Biochemist: The target is Coenzyme Q-binding protein COQ10 START domain-containing protein, from Sordariales.

Target sequence: MVHISSEIEINRPPADVRAVVLDFPNWPQWLKTGLLLRPLDTTKPGTALRRGDKLHSDFEGIVVKPVVVENTPATFQWRGSFHGLIKGHHSVFFKDSEKTLGGTTLVHSEEVKGVLAFMFRKKAKQGKVTQEAIRGFNRDLKARAEAL

Starting nanobody: EVQLLESGGGEVQPGGSLRLSCAASGFSVSTSIMSWYRQAPGKQREWVSTITSAGTLLYAESVKGRFTISRDNAKNTLYLQMSSLRAEDTAVYYCAKIDITPRPETAVVIIEAYWGQGTLVTVKP

Folding the sequences together gives this model.
Amino acid sequence: MVHISSEIEINRPPADVRAVVLDFPNWPQWLKTGLLLRPLDTTKPGTALRRGDKLHSDFEGIVVKPVVVENTPATFQWRGSFHGLIKGHHSVFFKDSEKTLGGTTLVHSEEVKGVLAFMFRKKAKQGKVTQEAIRGFNRDLKARAEAL
Amino acid sequence: EVQLLESGGGEVQPGGSLRLSCAASGFSVSTSIMSWYRQAPGKQREWVSTITSAGTLLYAESVKGRFTISRDNAKNTLYLQMSSLRAEDTAVYYCAKIDITPRPETAVVIIEAYWGQGTLVTVKP
């Protein structure tokens, strides 16, 4: 199992940061990677997602359908499985900040399991790329949330 | 263009052996992650074995000790040596080239697979 994590301080309440994350149709306005995420059920808003609901994730035409693990005021989490080789569990935690009064400590983490998980160790190529992309997500989210 | 051509399937008695081959073109097996999968009638395609570009060999628990994955880089060919075959090994076997691209915002690595046409292995009573 490989665990990758990054934190960032956001000067907005946790509920506001969570609302930005769950506003999937507007992700293209602020997330620079070009990742698209939405509920598989197109009639369902992000706030209505529950454990077991499926998502539609699209990056450059490559589609996967992760499953929601948790959706609470404190966290949004989902998981995916890829050809029996890799299982990923992605977590975003919206914590009250002790450093930024009224703000959020956003904890963004990924757990990678499976026979190829070792390729994602922190010092390996795939692990370094993943770590930097999580940090980039955090920076883009901070900028968006603080501009609203 | 990635092309994968499996061969070597056939009928075999329980306890028997077969060697599957996968001739690759359009890329080098030596620098790729190469896998074998299988699909029994009415079931989902399942992972069997992988050889990484670095030469690490990986096996599903159900085939450990019975199957051996290997490659011949000069012939650009992937192999699966199967022994001690059982009825549950009856399936269409597929060769696959696996591409891994990290997508950190998805919580899951994007894994693309390029498939051959498959070769049938039947283990008879």

Structural biologist: Every structure and effect here is computed rather than measured.

Biochemist: I'm tempted to drop the candidate with CDR3 replacements V108N+I111R, numbering sequentially along each chain. Would I miss a better binder?

Structural biologist: No, it's predicted to bind about the same, so the start remains the parent. Neither residue at 108 makes a steady contact. I111 sits against target F82 and I86 and hydrogen-bonds through its backbone to H83, whereas arginine meets target I62. The pose shifts, and new contacts may compensate: binder P104 reaches target T33 and F59, and binder E105 hydrogen-bonds to target W78.

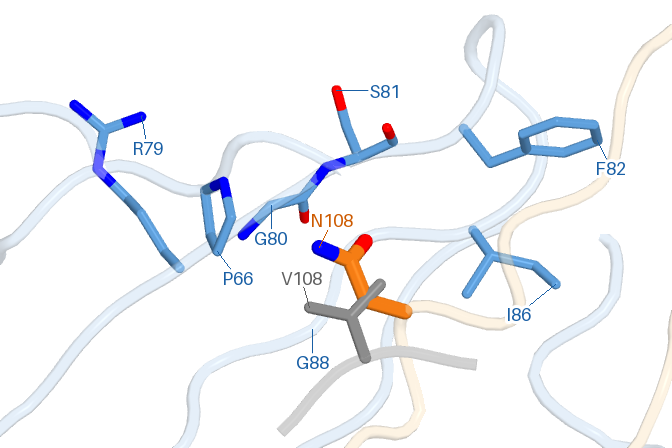
V108N, with the old side chain gray, the new one orange, and target residues including R79, F82 and I86 blue. Throughout, dashed lines are the polar contacts of just the one model drawn; the text counts only contacts that most of the models share.

Biochemist: Is A107Y+I111E predicted to improve on the parent?

Structural biologist: No, it's a step backward. In the parent, A107's backbone hydrogen-bonds to target H90, and I111 lies on a hydrophobic patch. Bulk at 107 or negative charge at 111 could be responsible, but the candidate can't be placed reliably enough to tell.

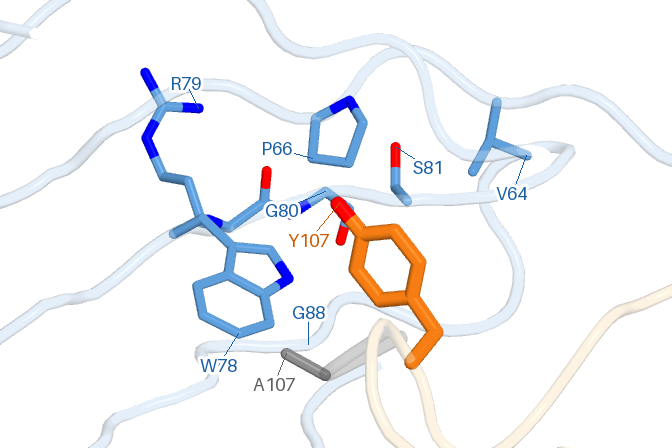
A107Y with target residues including V64, P66 and W78.

Biochemist: How's binding affected by A107N alone?

Structural biologist: Very negatively, in the prediction. The pose becomes uncertain, so I can't follow the bond to target H90. With only one replacement involved, I infer that this position prefers alanine to something larger and more polar.

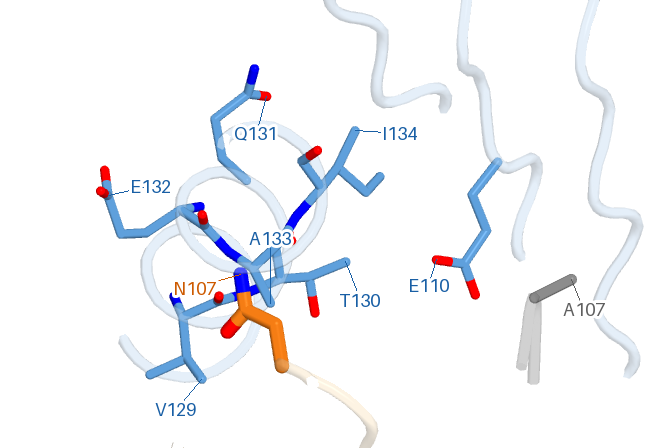
A107N laid onto the parent's pose, with target residues including V129, E132 and A133.

Biochemist: Would you expect T52Y+A107R to loosen the binder's hold?

Structural biologist: Yes, I'd expect it to loosen greatly. T52, in CDR2, only grazes target L116 and F118, and no dependable pose shows where either new side chain goes. The result fits a need for something small at 107, though the tyrosine may contribute.

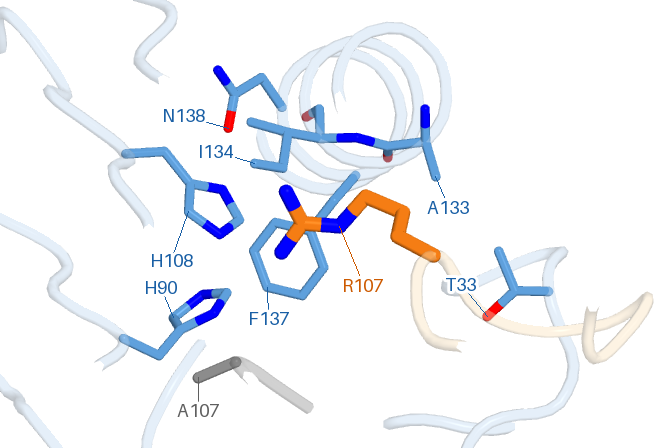
A107R laid onto the parent's pose, with target residues including T33, H90 and F137.

Biochemist: Would dropping E105G mean missing a better binder?

Structural biologist: Yes, keep it; it's predicted to bind better and becomes the parent. The CDR3 glutamate rests against target T33, while glycine only brushes T33, A133 and F137. Added packing doesn't explain the gain; removing a charge or letting the loop bend more freely might.

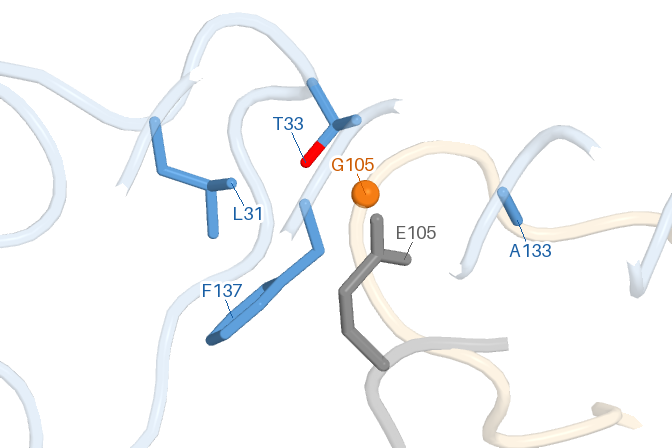
E105G, with the old binder laid onto the new pose beside target L31, T33, A133 and F137.

Biochemist: Does P102N+V109I improve on that parent?

Structural biologist: No, it's predicted to be roughly equal, and isn't carried forward. In CDR3, asparagine 102 keeps proline's contact with target V129 and adds a hydrogen bond to T130. Isoleucine 109 keeps valine's contact with target F120 and also reaches E110. Extra contacts needn't pay: a new hydrogen bond often just replaces one to water.

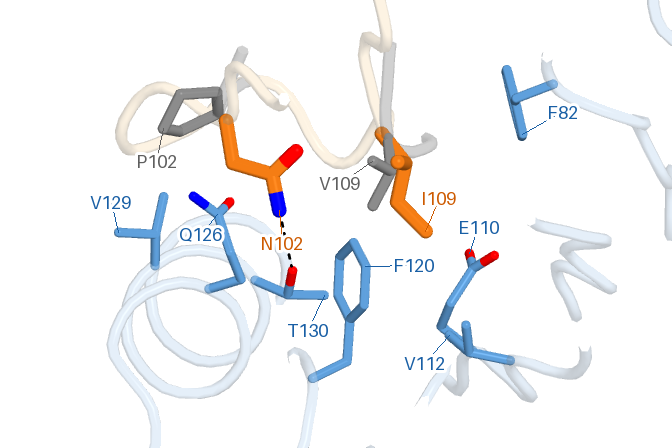
P102N+V109I with target residues including E110, F120, V129 and T130.

Biochemist: What does P102A+T106R do to binding?

Structural biologist: It greatly improves predicted binding, making this the new parent. Alanine 102 retains target V129 and adds K125. T106 lies against target W27, L35 and F137; arginine instead meets F59 and forms a backbone-to-backbone hydrogen bond with G34.

The pose shifts too. Binder I98, P104 and A107 gain target F82, V129 and E132 respectively, while binder A107 and A113 lose their packing against target I134 and H83. CDR3 seems better seated overall, but I can't credit either replacement alone.

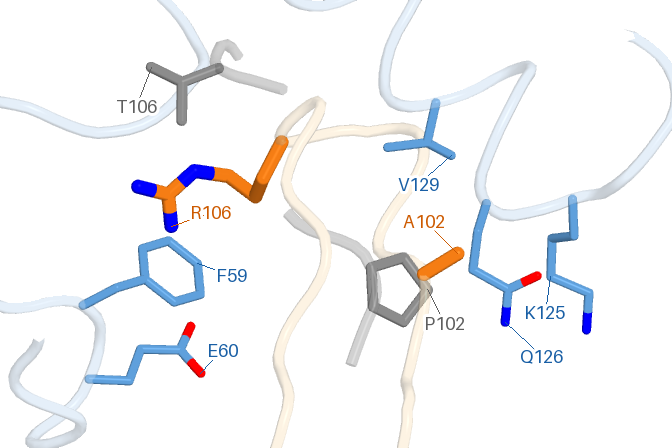
P102A+T106R, with the old binder laid onto the new pose near target F59, E60, K125, Q126 and V129.

Biochemist: Would you expect I111F to loosen the hold?

Structural biologist: No, it tightens the predicted hold, and joins the parent. Phenylalanine keeps isoleucine's contacts with target F82 and I86 and extends to F120. Binder I100 also gains target F120, while giving up packing against Q126. The larger ring probably fills this aromatic, hydrophobic patch more completely.

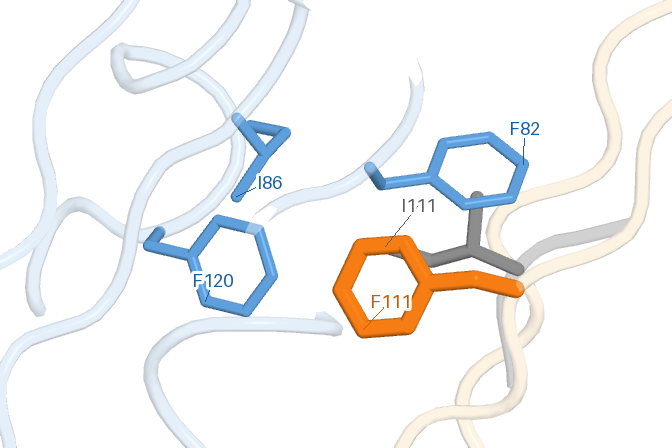
I111F with target F82, I86 and F120.

Biochemist: I'm tempted to leave out R103K+A107G. Would I be missing anything?

Structural biologist: No, drop it; predicted binding declines. R103, in CDR3, forms a salt bridge with target E60, whereas lysine, despite the same charge, merely skims V129. A107 nestles against target T33, E132 and A133; glycine makes only glancing contacts. Binder I110 and E112 also lose target F59 and I62 respectively. Arginine's reach, alanine's methyl group or both may matter.

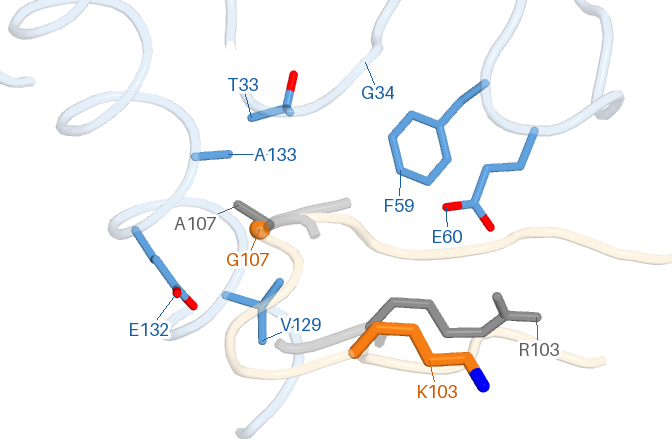
R103K+A107G with target residues including T33, E60, E132 and A133.

Biochemist: Is I98F+I100R predicted to be an improvement?

Structural biologist: No, a large step backward. Both sit early in CDR3. Phenylalanine 98 keeps target F82 and L85 and adds H83. I100 contacts target M119 and F120, with a backbone hydrogen bond to Q126, but arginine finds no steady partner. The pose shifts, separating binder A102 from target K125 and V129 and breaking the bond to target G34. I suspect the charge on a hydrophobic surface, though that replacement isn't isolated.

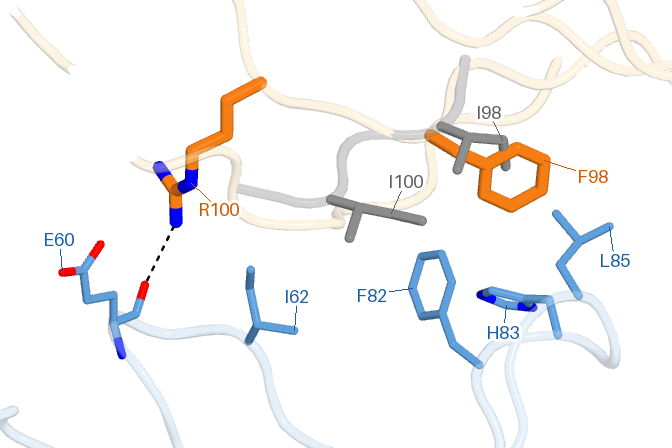
I98F+I100R, with the old binder laid onto the new pose near target residues including F82, H83 and L85.

Biochemist: How's binding affected by A113L?

Structural biologist: Predicted binding falls sharply. A113, near the end of CDR3, lightly touches target F82 and H83. Leucine may crowd that spot or disturb the loop's base, but without a trustworthy pose this is only inference.

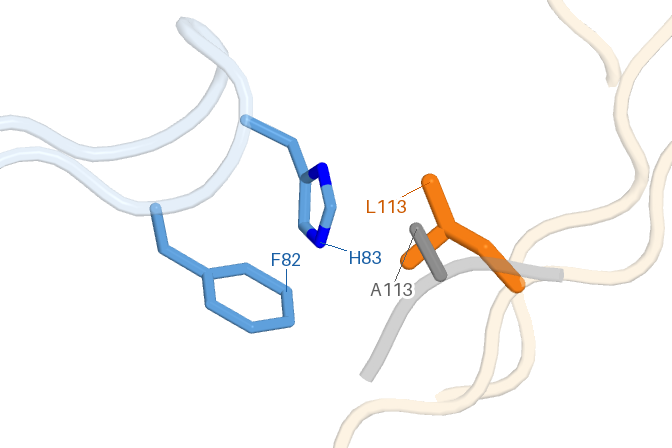
A113L with target F82 and H83.

Biochemist: Would E112W loosen the hold?

Structural biologist: Yes, the modelled hold loosens. This CDR3 glutamate lies against target I62, while tryptophan only grazes F82. Binder I98 loses target F82, and binder R106 loses both G34 and F59, suggesting that the bulky ring unsettles other parts of the loop.

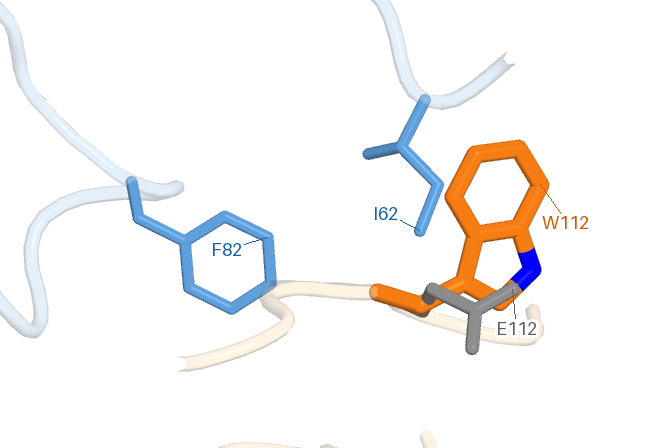
E112W with target I62 and F82.

Biochemist: If I drop G105A+V109P, do I miss a better binder?

Structural biologist: No, predicted binding declines steeply. Glycine's faint contact with target T33 disappears with alanine. Proline 109 keeps target F120 and V129 but loses Q126, which binder I100 now leans against. The bond to target G34 goes, as does binder V108's contact with target L35. Both replacements restrict the backbone, so either could distort the loop.

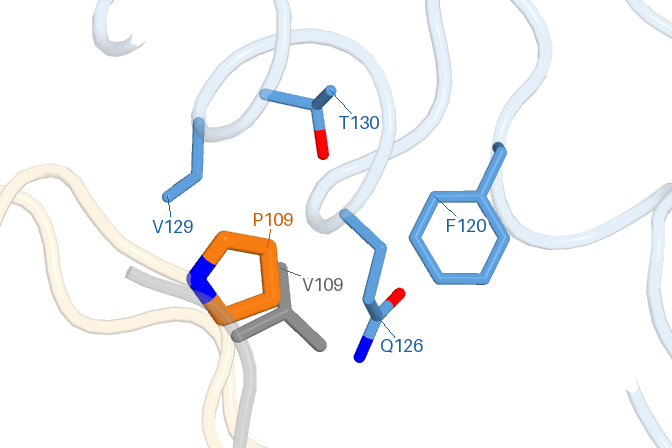
V109P with target F120, Q126, V129 and T130.

Biochemist: Is E112Y predicted to improve on the parent?

Structural biologist: No, it's a step backward. Tyrosine preserves the contact with target I62, yet binder I98 and R106 suffer the same losses as with tryptophan. Keeping I62 is apparently insufficient; a large ring here, or the missing negative charge, may alter how the loop sits.

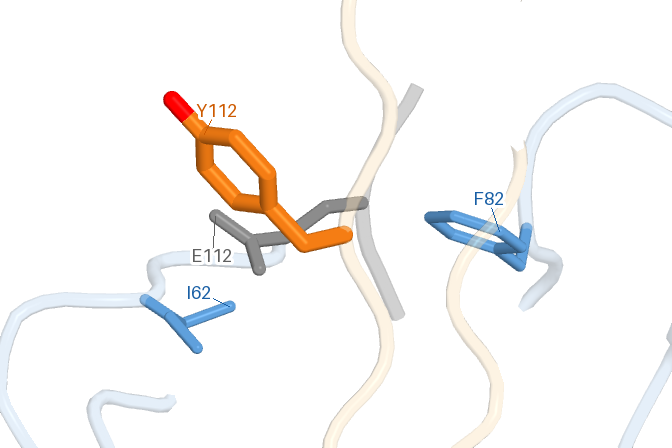
E112Y with target I62 and F82.

Biochemist: How does P104E affect binding?

Structural biologist: Negatively, by prediction. Either residue at this CDR3 position touches target V129, but with glutamate, binder I98 again loses target F82, and binder R106 loses G34 and F59. Proline's rigidity may help hold those contacts in place.

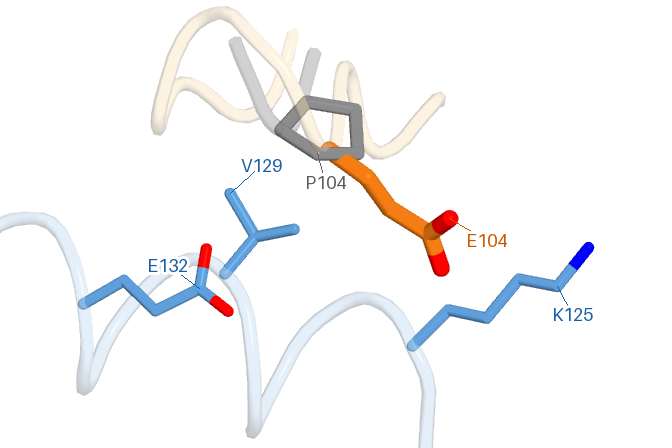
P104E with target K125, V129 and E132.

Biochemist: Which candidate ranks best overall?

Structural biologist: The one carrying P102A+E105G+T106R+I111F. It's predicted to bind far better than the start, with a confidently modelled interface.

Its sequence: EVQLLESGGGEVQPGGSLRLSCAASGFSVSTSIMSWYRQAPGKQREWVSTITSAGTLLYAESVKGRFTISRDNAKNTLYLQMSSLRAEDTAVYYCAKIDITARPGRAVVIFEAYWGQGTLVTVKP

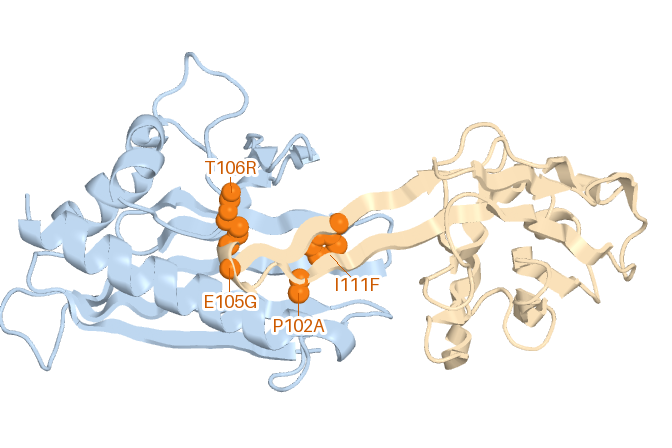
The whole final complex, with the target pale blue, the binder pale orange and side chains that differ from the start as orange spheres.

Biochemist: So what does this target want from a binder?

Structural biologist: The predictions favor a largely hydrophobic CDR3. Binder I98, I100, V109 and an aromatic F111 cover target F82, L85, I86, M119 and F120, while binder V108 and I110 cover L35, F59 and I62. Outside that loop, binder I33, W47 and L58 add hydrophobic contacts, and Y37 and W115 meet target H83, though no candidate varies these.

They also favor arginine at binder 103 for the salt bridge to target E60, and binder A102 together with R106, whose backbone pairs with target G34. Loop shape appears to matter too, with proline preferred at 104, glycine at 105 and alanine at 107 and 113.

They argue against enlarging 107 or 113, putting aromatic rings in place of E112, or using glutamate at 104. Charge at 100 and proline at 109 also look risky, although that evidence comes only from paired replacements.